Client: My target is a MarR family DNA-binding transcriptional regulator from Pseudorhizobium flavum: MPDDVRISGPVMLVLSALGATRNGICGNEILLTTGLDSGSLDPVLTQLERDGWVESDWEDIDPSELERPKRRLYALSDLGRSKTEQLLANLFQFAG

The starting nanobody is: EVQLVESGGGLVQAGGSLRLSCVASGISSSLLIVAWYRQPPGNERDWVATIANGRTNYADSVKGRFTVSRDNAKNTLYLQMNSLEPEDTATYYCWDIIIMIWGQGTLVTVSS

Backbone model:
Amino acid sequence: MPDDVRISGPVMLVLSALGATRNGICGNEILLTTGLDSGSLDPVLTQLERDGWVESDWEDIDPSELERPKRRLYALSDLGRSKTEQLLANLFQFAG
Amino acid sequence: EVQLVESGGGLVQAGGSLRLSCVASGISSSLLIVAWYRQPPGNERDWVATIANGRTNYADSVKGRFTVSRDNAKNTLYLQMNSLEPEDTATYYCWDIIIMIWGQGTLVTVSS
């Protein structure tokens, strides 16, 4: 198998925030949702995107209504969502 | 097993208030980082508010109207919703971010 994603506290928090919705969410919302500091987020997103677990694209909003810069929106890929479900199943198989 | 149960939803007129509760139960459950999400009819879940380590964060659409708080002795998270608007109509869920579990949801309907 190609590279293993290292699973750390910050990685799990980011996966949790992205897994909570199928909507794309911006980096600031990830920080606010998880309580992560900003220095922890960028390395996590970079690695997850490189490994194909996270996808990103710019907001698709009406320019006539845009009063701010477009934001980068992040979401779990199908691979990332499947891998997150596998991680949760392995971690919590004893809990119930 | 760990479970989250939301309650307190109902029908309320615009301008009204409701308080939602989210009770955690199960082995050594702890509400360290918990969020409220809402799912309007026909839409995806949207983030509403988070409480993490005594800090609170809110979506712009609810700032000043909603307040999240926690009662550690009861393993209960609260969402106080004031000045409700029809756009707040949704099923509200609590989400334990660390263990990634949802509650069943509680429906809030705000009539004009």

How does it sit?

Consultant: With each chain numbered sequentially, CDR3 lies against the target's helices around S16 and L88, while CDR2 hydrogen-bonds to the backbone of target L32 and T33. The framework also contributes, notably around target A20. All structures and binding changes here are computed, without experimental confirmation.

Client: What about N57W/I99K? In CDR2, N57 hydrogen-bonds to target L32's backbone; in CDR3, I99 touches target F92.

Consultant: This is expected to be a much weaker binder. No reliable pose emerges, so neither mutation can be singled out.

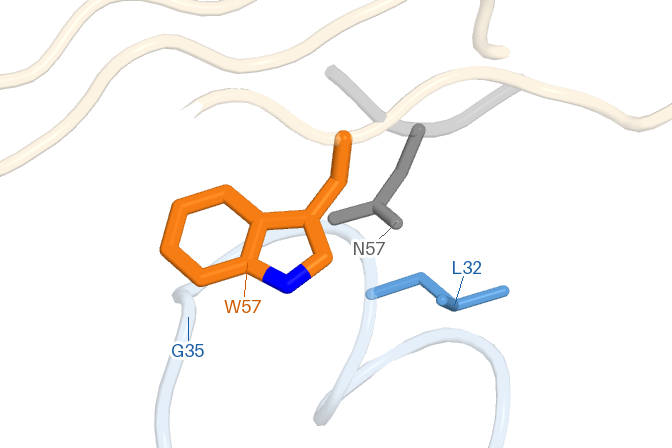
N57W near target L32 and G35, with the old side chain gray, the new orange and target residues blue. Each close-up shows one of several predicted models, with close polar atoms joined by dashes; the text follows the consensus of the predictions, so the two can differ.

Client: And I33F/N57I? I33, in CDR1, rests against target L13, and N57 holds that backbone bond.

Consultant: Again, a much weaker binder is expected. Its placement is uncertain, but isoleucine cannot replace asparagine's side-chain hydrogen bond, which may matter.

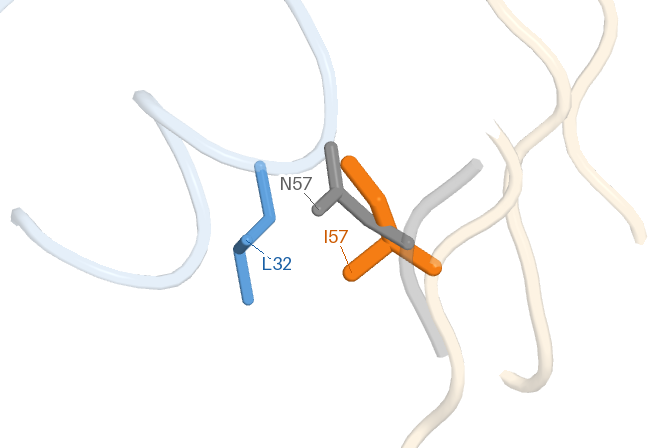
N57I beside target L32.

Client: I97T/M100T changes CDR3. I97 touches target T33 and bonds through its backbone to target S16; M100 nestles among target M12, L15, S16, T84 and L88.

Consultant: Predicted binding is far weaker, with no dependable pose. Threonine may be too short and polar for M100's largely hydrophobic surroundings.

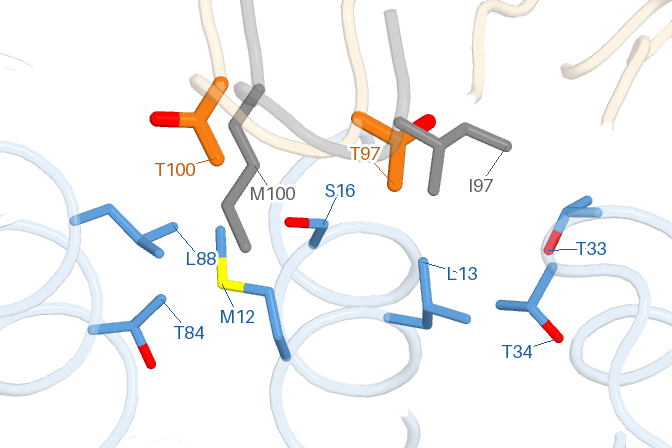
I97T/M100T with target M12, S16, T33 and L88.

Client: How about I27F/I33H in CDR1? I27 has no lasting target contact, while I33 meets target L13.

Consultant: It is expected to be a stronger binder and becomes the parent sequence. Neither new residue steadily touches the target, but binder N53 gains a bond to target T34's backbone as some framework contacts fade. Any benefit may be indirect.

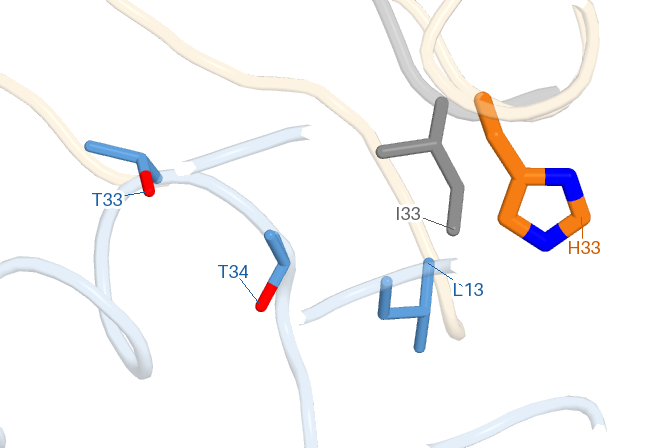
I33H near target L13, T33 and T34.

Client: Next is T50I/I97L. In CDR2, T50 hydrogen-bonds to target T33's backbone; I97 bonds to target S16.

Consultant: Expect a much weaker binder than the parent sequence. L97 adds contact with target L13, but I50 lacks the hydroxyl for that backbone bond, a plausible cause.

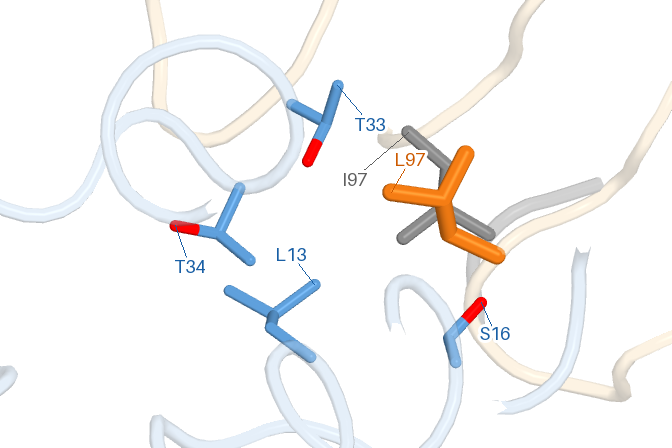
I97L among target L13, S16, T33 and T34.

Client: And S28A/W95H? S28, in CDR1, has no stable contact; W95, in CDR3, bonds to target S16 and lies against it and target A20.

Consultant: This design is expected to be a weaker binder. H95 keeps the hydrogen bond but loses the packing, suggesting that a larger ring is useful.

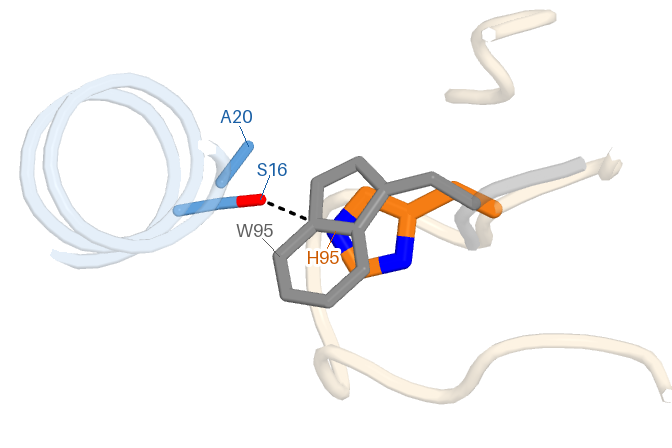
W95H beside target S16 and A20.

Client: What of V34M/I97L? V34, in CDR1, makes no consistent contact, and I97 has its bond to target S16.

Consultant: A stronger binder is expected, so both mutations join the parent sequence. L97 keeps the bond and settles against target L13 and S16, while M34 has no steady contact. Leucine's shape may fit better, which points to T50I as the earlier problem.

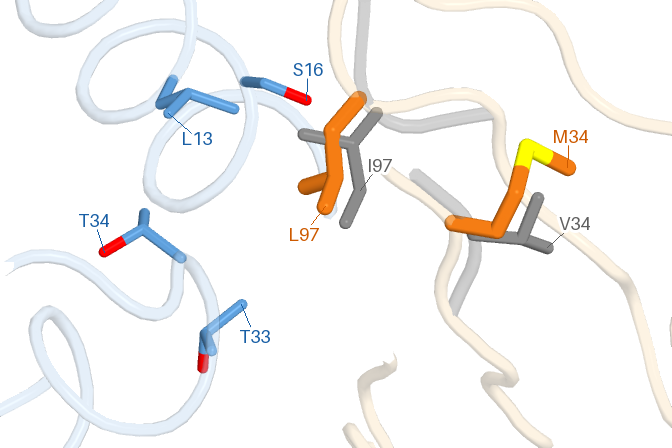
V34M/I97L with target L13, S16, T33 and T34.

Client: R55S/N57F alters CDR2, where R55 and N57 bond to the backbone of target G35 and L32, respectively.

Consultant: The prediction is a weaker binder. S55 falls out of contact, and F57 touches both target residues without hydrogen-bonding. Added packing apparently cannot replace those bonds.

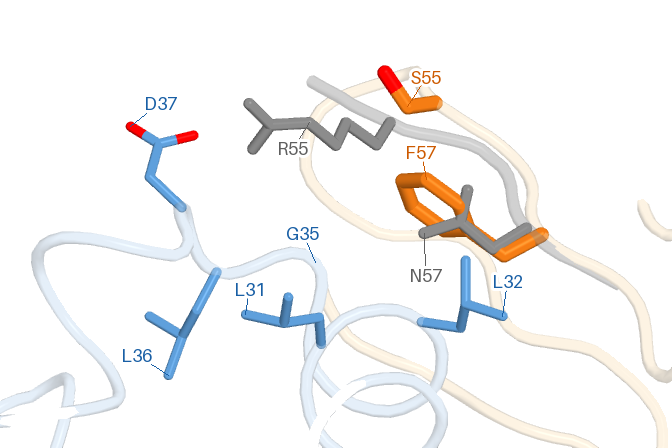
R55S/N57F near target L32, G35 and D37.

Client: And T50S/I99L? T50 bonds to target T33's backbone, and I99 leans on target F92.

Consultant: This is expected to be a stronger binder and is the new parent sequence. Both interactions persist, while binder A52 meets target T34 and binder W95 adds a bond to target S16's backbone. Serine may offer the same hydroxyl with less crowding, though L99 could also contribute.

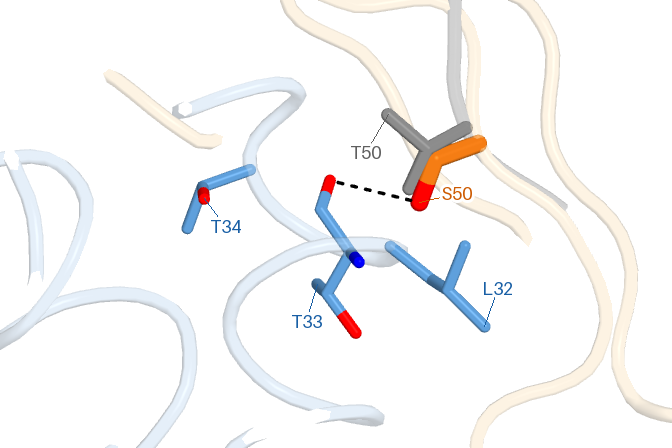
T50S beside target L32, T33 and T34.

Client: What about A52S/Y58F in CDR2? A52 touches target T34; Y58 only grazes target L32.

Consultant: Predicted binding is about the same, so the parent sequence stays. S52 adds a bond to target T34's backbone, perhaps only repaying the cost of shedding water.

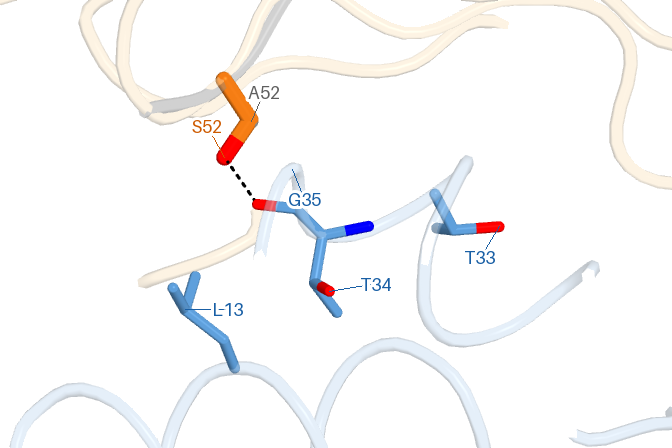
A52S near target T33, T34 and G35.

Client: Then L99F/M100L? L99 contacts target F92, and M100 fills the patch around target M12 and L88.

Consultant: It is expected to be a weaker binder. F99 merely brushes the target, and L100 loses target M12, L15 and T84. Branched leucine probably lacks methionine's reach.

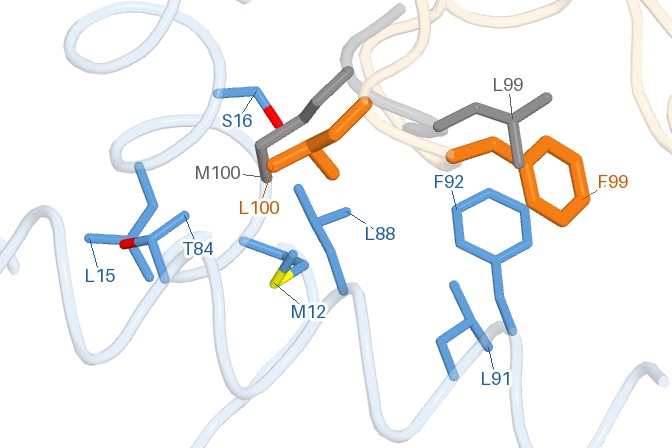
L99F/M100L among target M12, L15, T84, L88 and F92.

Client: And W95Y/M100Y? W95 engages target S16 and A20, with M100 in that same patch.

Consultant: A comparable binder is expected, leaving the parent sequence unchanged. Both tyrosines preserve the old contacts, and Y100 adds bonds to the backbone of target M12 and S16. Both sites seem to accept a long aromatic side chain.

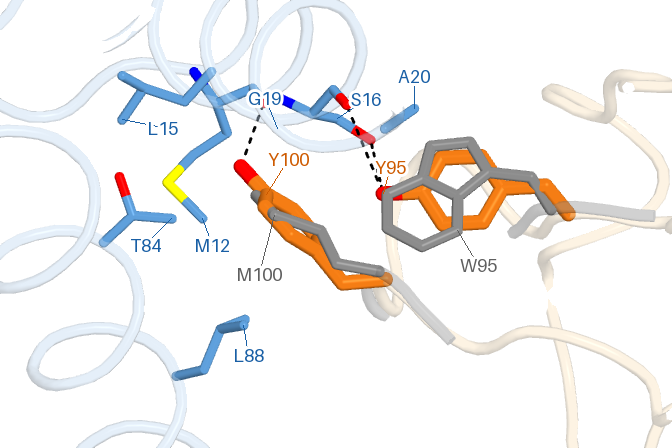
W95Y/M100Y with target M12, S16, A20 and L88.

Client: How does D96Y/L99I fare in CDR3? D96 skims target S16; L99 touches target F92.

Consultant: Expect a weaker binder. Both positions keep their contacts, so these do not explain the decline.

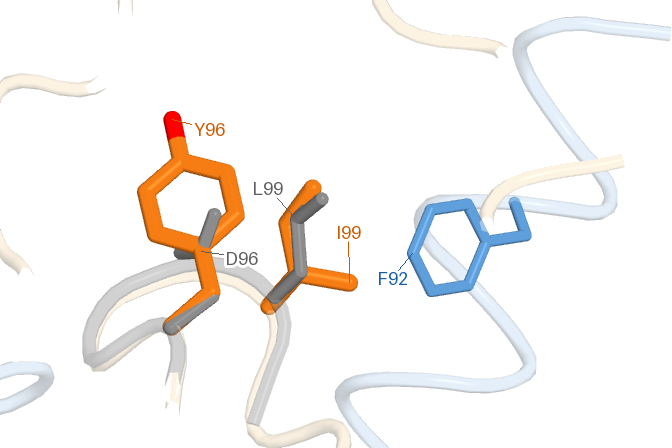
D96Y/L99I with target F92.

Client: What about S50G/N57F? S50 and N57 bond to the backbone of target T33 and L32, respectively.

Consultant: That is expected to be a much weaker binder. Both bonds vanish, as does binder N53's bond to target T34, probably loosening CDR2's hold.

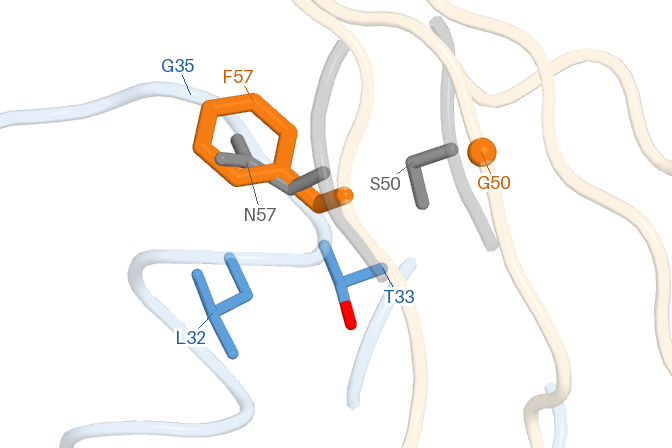
S50G/N57F near target L32, T33 and G35.

Client: And R55F/L97I? R55 bonds to target G35's backbone, while L97 both bonds to and rests against target S16.

Consultant: A far weaker binder is predicted. F55 loses the bond and hardly reaches target G35; I97 keeps its bond but loses the packing. Either loss could contribute.

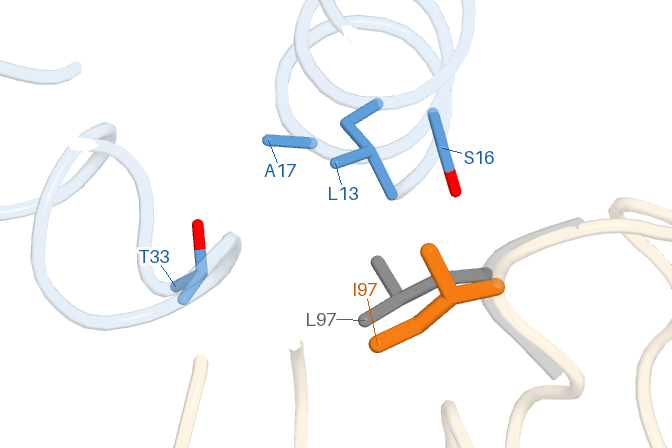
L97I among target L13, S16, A17 and T33.

Client: S50L/N57Q returns to the residues bonded to target T33 and L32.

Consultant: The design is expected to be a much weaker binder and cannot be placed reliably. Leucine has no hydroxyl, and glutamine may hold its amide too far out.

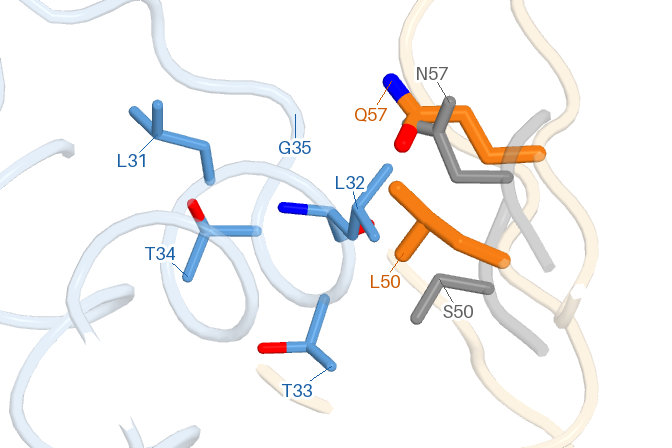
S50L/N57Q near target L32, T33 and T34.

Client: And H33K/S50Q? Binder H33 now touches target L13, and S50 bonds to target T33.

Consultant: Expect a much weaker binder. K33 still meets target L13, but Q50 bonds to target L32's backbone instead, and binder A52 and N53 lose their contacts. The longer side chain may displace CDR2.

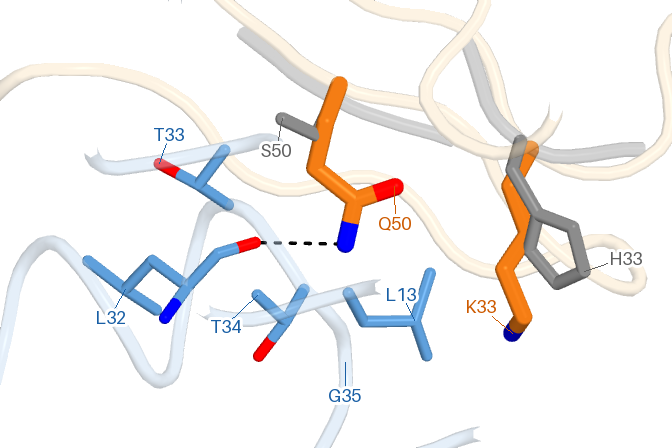
H33K/S50Q with target L13, L32, T33 and T34.

Client: Which design is best overall?

Consultant: The one carrying I27F/I33H/V34M/T50S/I97L/I99L, expected to be a much stronger binder than the start: EVQLVESGGGLVQAGGSLRLSCVASGFSSSLLHMAWYRQPPGNERDWVASIANGRTNYADSVKGRFTVSRDNAKNTLYLQMNSLEPEDTATYYCWDLILMIWGQGTLVTVSS

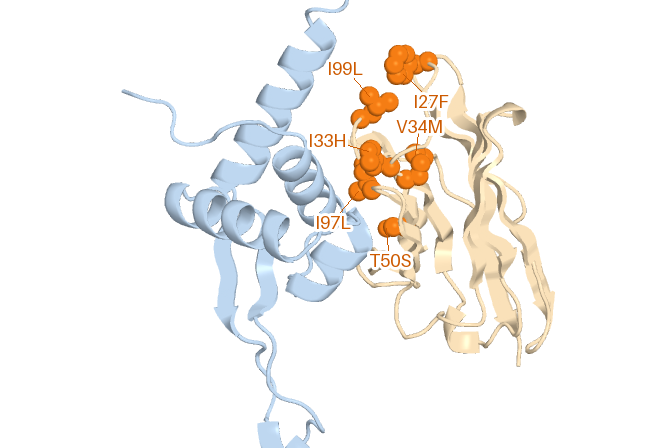
The final complex, target pale blue and binder pale orange, with side chains changed from the start as orange spheres.

Client: So what does this target want?

Consultant: The predictions favor a polar CDR2 that hydrogen-bonds along the target backbone from L32 to G35, using a small hydroxyl side chain at 50, plus N53, R55 and N57. In CDR3, they favor tryptophan or tyrosine at 95 against target S16 and A20, leucines at 97 and 99, and methionine or tyrosine at 100 reaching target M12, L15 and T84. Framework aromatics Y37, W47 and W102 supply further packing.

Mutations come in pairs here, so individual preferences are inferences. Still, the predictions argue against shortening 95 or 100, enlarging 50 or removing its hydroxyl, and trading CDR2's hydrogen bonds for hydrophobic bulk.